The target is the alkaline-shock protein from Hydrogenibacillus.

Target sequence: MDTPDGVIRVAPEAIARLAGYAAGEVYGVVGFAPRGRIKDEVSERLGRRTYRRGIDVSVEDGGLRVTLYLVVRYGTKISEVAMNVQARIRHQLREALWVGEVRVDVFVEGVR

Starting minibinder: MSEKKKKYRFKIKQETENGKDPITVELTKEMTKKEFEEFKKRLIEDFEENGLPFYMEVEEEELQ

Modelled complex:
């Protein structure tokens, strides 16, 4: 076993869904860009997997890296929206997953 | 004389407080020159507000 003492193994797809939910709660996020769709074959060759449209998850030494490709609402402050997304995702994943470090790379690829 | 739209590509990178998770913007939009100048001004104001360093590059292309 596993053991357990508060360690829960979670599939990357579930992490991507939680990250997408958290980002969607942030004012100014209106969607996710399909950046990885065109590059899926290349991402797979590099060992990186796109688990849902616009969100990549990888496990790194001691933690997680989540990469999001966002569409932001026209007229909002893009830098502020992106930083709020980073903070919200770090918070939600740390509470849900008991992981040490959560790095969140945000790419803004659209404004609508 | 009508205003012509061109394709503008913005690339911005801003550092964050922890130094590890930068914010990257890559946007392509078709705009008139007037719309471009207003949008660029707003982007600069947005990214300057928090006092963190950022870099911006803009490319212009004619439409086909």
């Amino acid at each position: 076993m596993d053991t357990p003492d508060g360690v829960i193994r979670v599939a990357p797809e579930a992490i991507a869904r939680l990250a997408g939910y958290a980002a969607g709660e942030v004012y100014g996020v209106v969607g996710f860009a399909p950046r990885g769709r065109i590059k899926d074959e290349v991402s797979e060759r590099l060992g990186r997997r796109t688990y849902r449209r616009g969100i990549d998850v990888s496990v790194e030494d001691g933690g997680l890296r989540v990469t999001l490709y966002l569409v932001v609402r026209y007229g909002t402050k893009i830098s502020e929206v992106a930083m709020n997304v980073q903070a919200r995702i770090r918070h939600q994943l740390r509470e849900a997953l008991w992981v040490g470090e959560v790095r969140v790379d945000v790419f803004v690829e659209g404004v609508r | 004389m009508s205003e012509k739209k061109k394709k503008y590509r913005f690339k911005i990178k801003q550092e964050t407080e922890n130094g590890k998770d930068p914010i990257t913007v890559e946007l392509t939009k078709e705009m008139t020159k007037k719309e471009f100048e207003e949008f660029k001004k707003r982007l600069i104001e947005d990214f300057e507000e928090n006092g963190l360093p950022f870099y911006m590059e803009v490319e212009e292309e004619e439409l086909q």

Nothing here is measured in a lab: the structures and the effect of every mutation are computer predictions.

## Mutant 1

Should the binder adopt Lys20Leu+Asp21Asn, it is predicted to hold the target more weakly. Both positions lie on the binder's second strand, where Lys20 forms a salt bridge with target Glu101 and Asp21 another with target Arg90. Asn21 keeps the hydrogen bonds to target Gln86 and Val104, but neither replacement is charged, so the lost salt bridges are the likely cost.

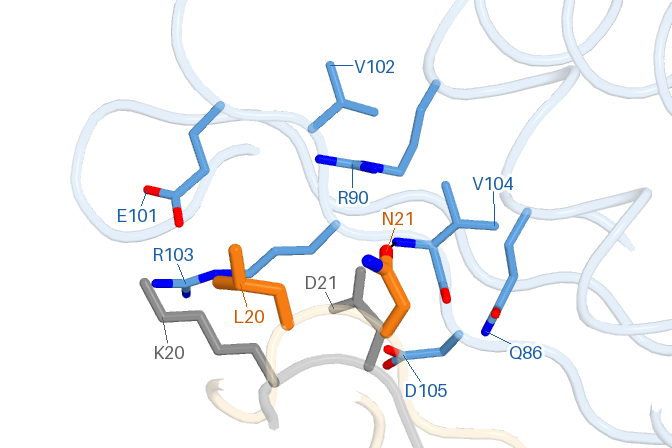
Lys20Leu+Asp21Asn near target Arg90, Glu101 and Val104, with old side chains gray, new ones orange and target residues blue. Here and below, any dashes link polar atoms that lie close in one sampled model; the discussion ignores those that don't recur across predictions.

## Mutant 2

Now consider Asp21Trp+Ile23Trp: predicted binding worsens greatly. In the current lead, second-strand Ile23 rests against Ala82 and Met83 of the target's helix. Two bulky indoles may not fit along this strand, but the mutant cannot be placed reliably, so its contacts are unknown.

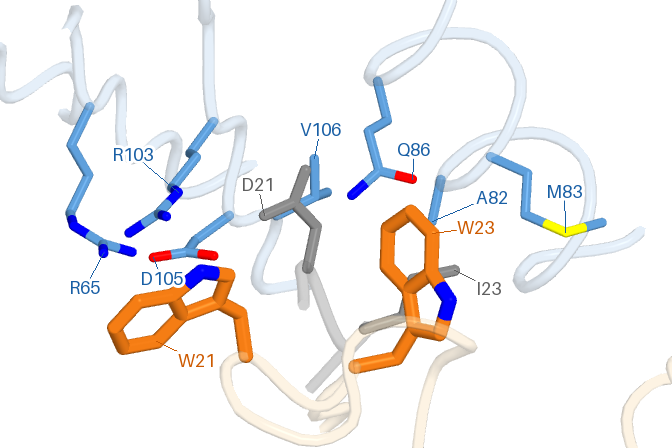
Asp21Trp+Ile23Trp near target Ala82, Met83 and Arg103.

## Mutant 3

Lys4Glu+Pro22Ser versus the current lead: stronger predicted binding. Binder position 4, in a loop, makes no lasting contact either way. Second-strand Pro22 only grazes the target, whereas Ser22 hydrogen-bonds to target Gln86 and Asp105 and pairs backbones with target Val106. Serine has the backbone NH that proline lacks, which plausibly improves strand pairing.

Binder Thr16 also gains a hydrogen bond to target Gln86, and Glu17 a salt bridge to target Arg90, while Gln14 releases target Ser79. Both mutations are carried forward.

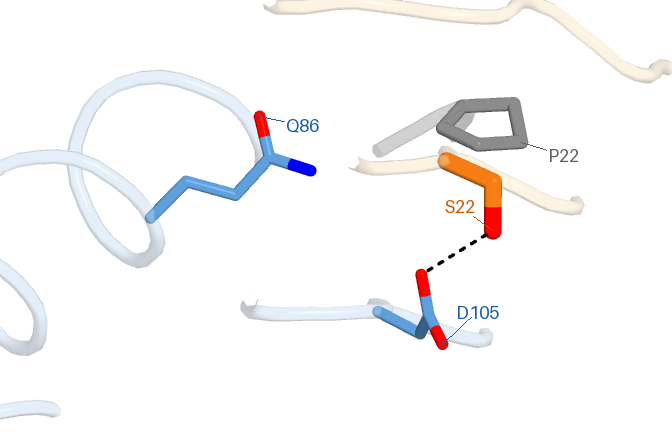
Pro22Ser beside target Gln86 and Asp105.

## Mutant 4

Should Asp21Ala+Leu27Phe be adopted, the predicted hold is far weaker. Alanine cannot reproduce Asp21's salt bridge, and a rigid ring replaces second-strand Leu27, which lies against target Glu109, Gly110 and Val111. No dependable bound structure emerges, and either mutation could be responsible.

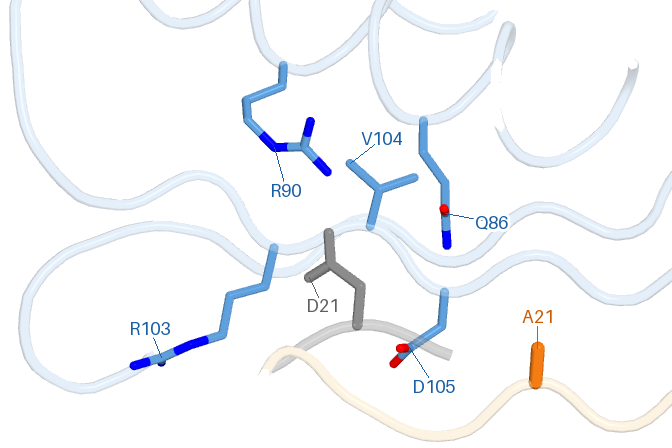
Asp21Ala laid onto the earlier design's pose, near target Arg90, Arg103 and Val104.

## Mutant 5

Next comes Ile23Gln+Val25Phe: modelled binding worsens sharply. On the second strand, Gln23 stays against target Ala82 and adds a hydrogen bond to target Gln86. Phe25 keeps valine's contact with target Val108 and also reaches target Ile78, Ser79 and Ala82. However, binder Thr16 and Glu17 lose their partners, suggesting that local gains come at the expense of the wider fit.

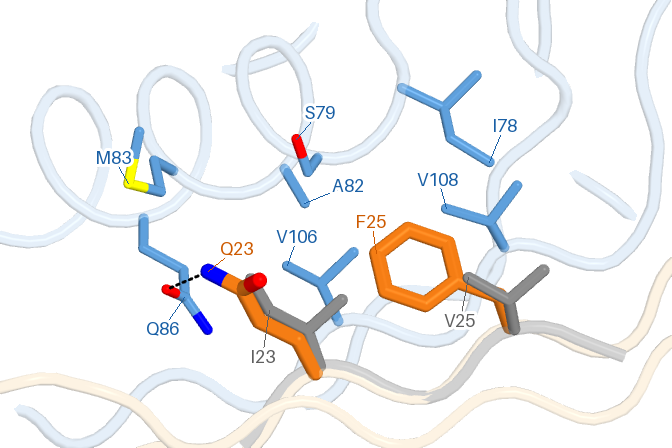
Ile23Gln+Val25Phe among target Ile78, Ala82, Gln86 and Val108.

## Mutant 6

Asp46Asn+Phe47Ile versus the current lead: much weaker predicted binding. On the binder's helix, Asp46 touches target Lys77 and makes a backbone hydrogen bond to target Ser79, while Phe47 covers target Ile78 and Ser79. Losing the charge, the ring or both may loosen this patch, though the mutant's placement is too uncertain to tell.

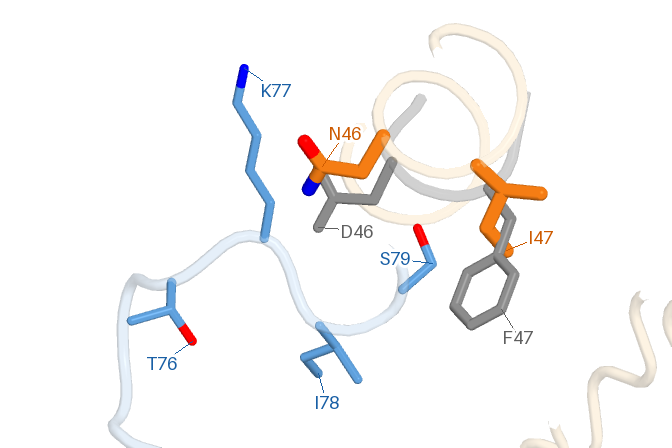
Asp46Asn+Phe47Ile near target Lys77, Ile78 and Ser79.

## Mutant 7

If Met31Lys+Arg42Ser is adopted, the target is expected to be held more weakly. Position 31, on the binder's second strand, has no stable partner before or after. Helical Arg42 merely brushes target Gly75, and serine loses even that. These contacts do not explain the decline.

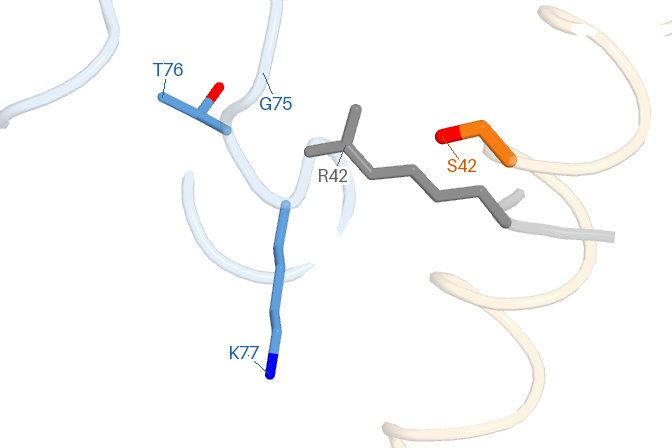
Arg42Ser near target Gly75, Thr76 and Lys77.

## Mutant 8

Take Thr16Leu+Asp21Ile: computed binding worsens greatly. First-strand position 16 trades its hydrogen bond to target Gln86 for packing against target Met83. Ile21 touches target Gln86 but gives up the bonds to target Arg90 and Val104. Although binder Lys20 and Ser22 gain backbone pairing, hydrocarbon side chains appear to serve these polar partners poorly.

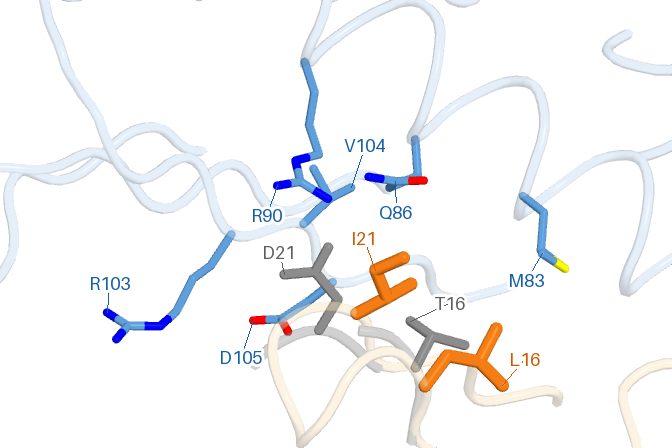
Thr16Leu+Asp21Ile near target Met83, Gln86, Arg90 and Val104.

## Mutant 9

Lys20Asn+Phe47Asn versus the current lead: weaker modelled binding. Binder position 20 exchanges its salt bridge with target Glu101 for a backbone hydrogen bond to target Arg65. Small, polar Asn47 loses phenylalanine's contact with target Ile78 and hardly reaches target Ser79. Either loss could matter.

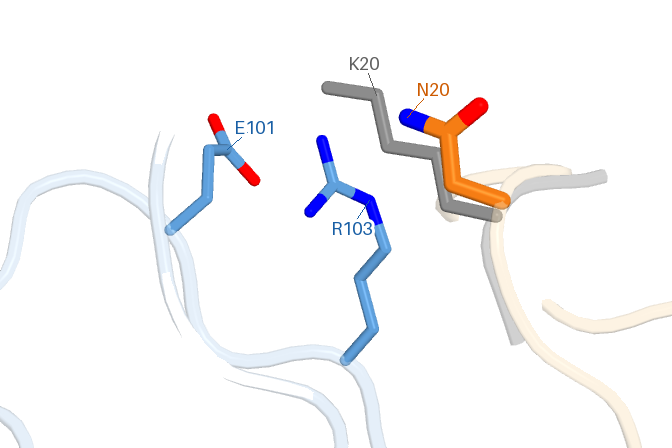
Lys20Asn beside target Glu101 and Arg103.

## Mutant 10

Should Leu27Phe+Glu49Leu be adopted, a weaker hold is predicted. Of leucine's partners, Phe27 retains only target Val111. On the binder's helix, uncharged Leu49 drops the salt bridge to target Lys77. Binder Thr16 and Glu17 disengage too, so the cost may be spread across the interface.

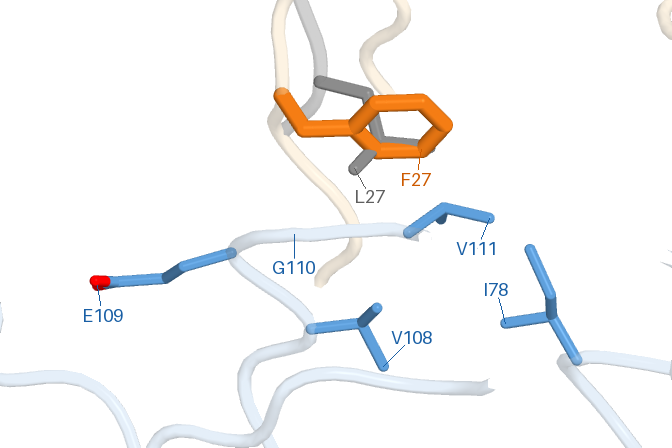
Leu27Phe near target Glu109, Gly110 and Val111.

## Mutant 11

Turn to Glu26Asp+Phe36Met: predicted binding improves. Second-strand Asp26 is shorter than glutamate but keeps its charge and its backbone pairing with target Val108. Helical position 36 has no persistent target contact with either side chain. Some packing by binder Val25 and Glu49 even disappears, so the contacts leave the gain unexplained. Both mutations join the current lead.

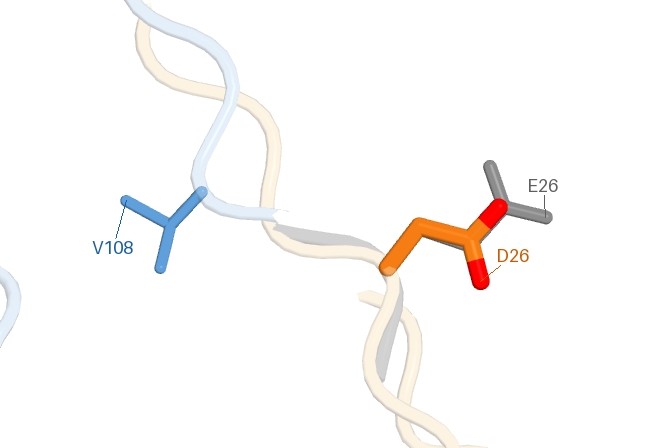
Glu26Asp beside target Val108.

## Mutant 12

Lys20Leu+Asp21Asn, now versus the updated lead: weaker predicted binding again. Here Lys20 only skims the target, and Leu20 adds packing against target Arg103. Asn21 keeps the hydrogen bond to target Val104 but loses the salt bridge to target Arg90, making aspartate's charge the likelier loss.

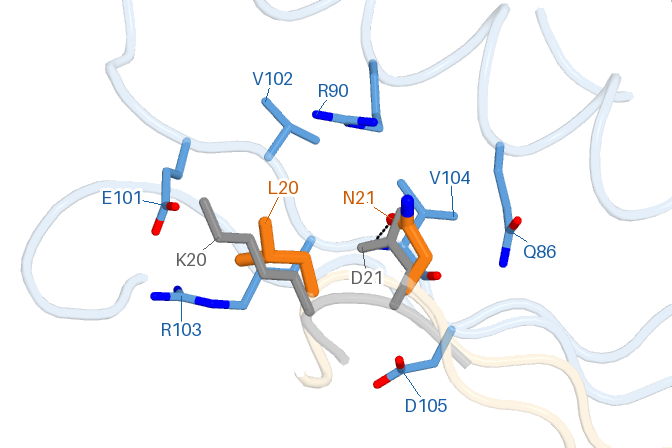
Lys20Leu+Asp21Asn near target Gln86, Arg90, Arg103 and Val104.

## Mutant 13

If Lys20Ile+Leu27Phe is adopted, the modelled hold weakens. Ile20 settles against target Arg103. Phe27 still meets target Glu109 through Val111 but loses target Val108. A flat ring may suit this surface less well than branched leucine, although Leu27Phe is never tested alone.

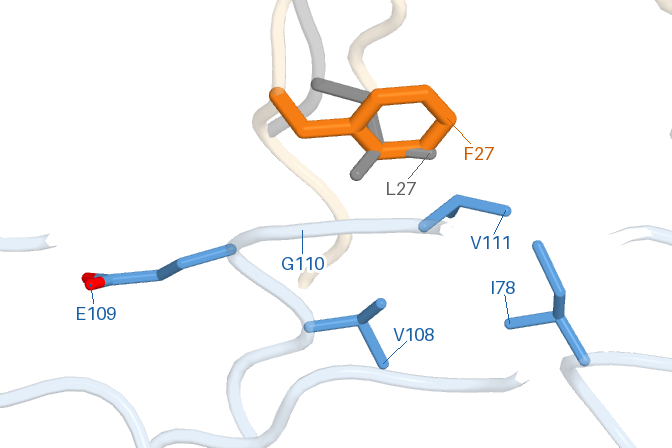
Leu27Phe near target Ile78 and Val108 through Val111.

## Mutant 14

Consider Lys20Leu+Lys29Met: predicted binding holds about steady. Leu20, like lysine, only grazes target Glu101 and its neighbors. Farther along the strand, Lys29 lies against target Val111, whereas Met29 just brushes target Tyr74. Neither lysine seems essential here, and the current lead stays.

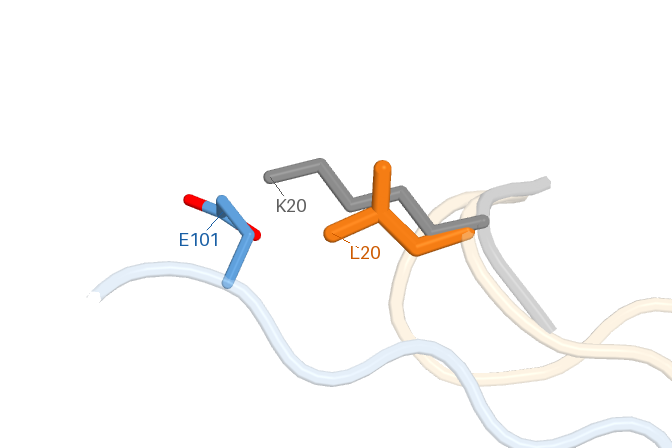
Lys20Leu beside target Glu101.

## Mutant 15

Val25Leu+Glu49Thr versus the current lead: roughly equivalent predicted binding. The longer Leu25 turns glancing contacts with target Ile78 and Val108 into packing, while Thr49 forfeits the salt bridge to target Lys77. The effects may cancel, or both may be small. Neither mutation is kept.

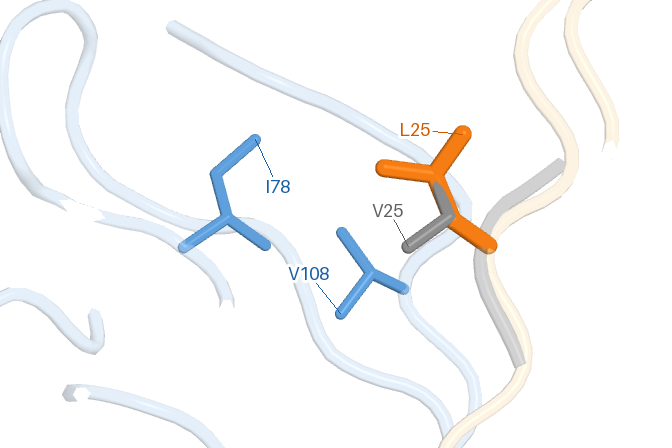
Val25Leu near target Ile78 and Val108.

## Mutant 16

Should Lys20Leu+Phe47Leu be adopted, the target is predicted to be held far more weakly. Leu20 gains contacts with target Arg65 and Arg103. Leu47 loses target Ile78 and scarcely meets target Ser79, and neighboring Asp46 loses hydrogen bonds to that serine. Since Lys20Leu is tolerated in mutant 14, the missing ring is the more probable cause.

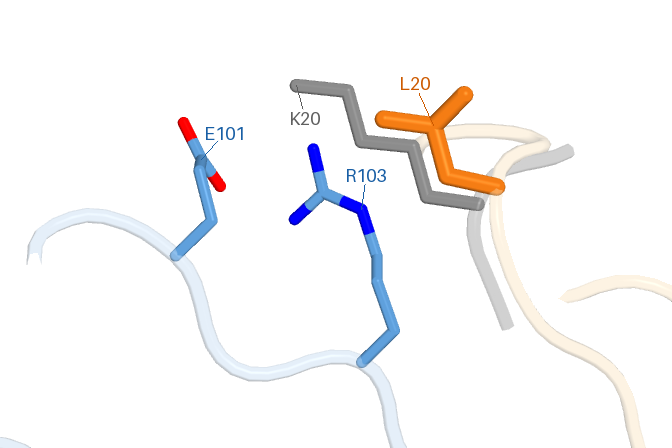
Lys20Leu near target Glu101 and Arg103.

## Mutant 17

Now take Glu17Ile+Phe39Ile: computed binding worsens. In a binder loop, Ile17 cannot replace glutamate's salt bridge with target Arg90. On the helix, Ile39 loses only a faint contact with target Tyr74, so the missing charge plausibly matters more.

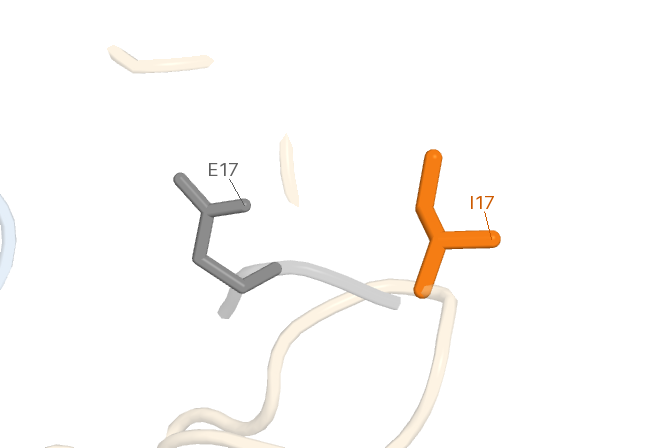
Glu17Ile, with the old binder laid onto the new pose and no target residue close enough to draw.

## What the target asks of a binder

The best design is mutant 11, which carries Lys4Glu+Pro22Ser+Glu26Asp+Phe36Met. It is predicted to bind better than the start, with a confidently modelled interface.

Final sequence: MSEEKKKYRFKIKQETENGKDSITVDLTKEMTKKEMEEFKKRLIEDFEENGLPFYMEVEEEELQ

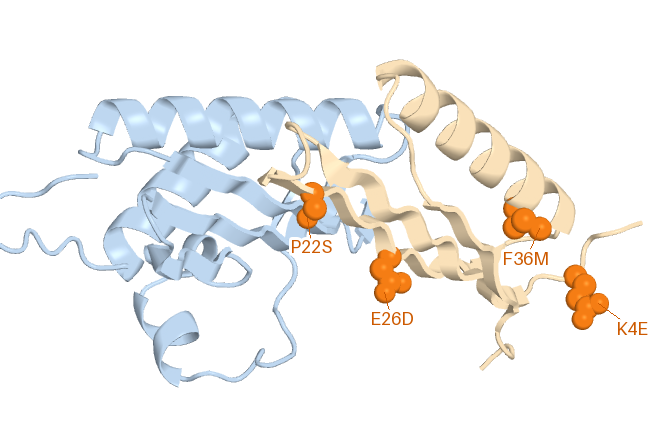
The final complex, with the target pale blue, the binder pale orange and side chains that differ from the start as orange spheres.

The predictions favor a binder strand whose Ser22, Thr24 and Asp26 pair backbones with target Val106 and Val108, with serine preferred to proline at position 22. Along that strand, they favor aliphatic side chains at 23, 25 and 27. Acidic residues at binder positions 17 and 21 suit target Arg90, and polar Thr16 suits target Gln86. On the binder's helix, they favor aromatic Phe47 against target Ile78, with Asp46 bonding to target Ser79 and the apparently more replaceable Glu49 pairing with target Lys77.

The predictions disfavor neutralizing Asp21, replacing Phe47, or putting aromatic rings at binder positions 23, 25 or 27. Because every mutant carries two mutations, these preferences for single positions remain inferences.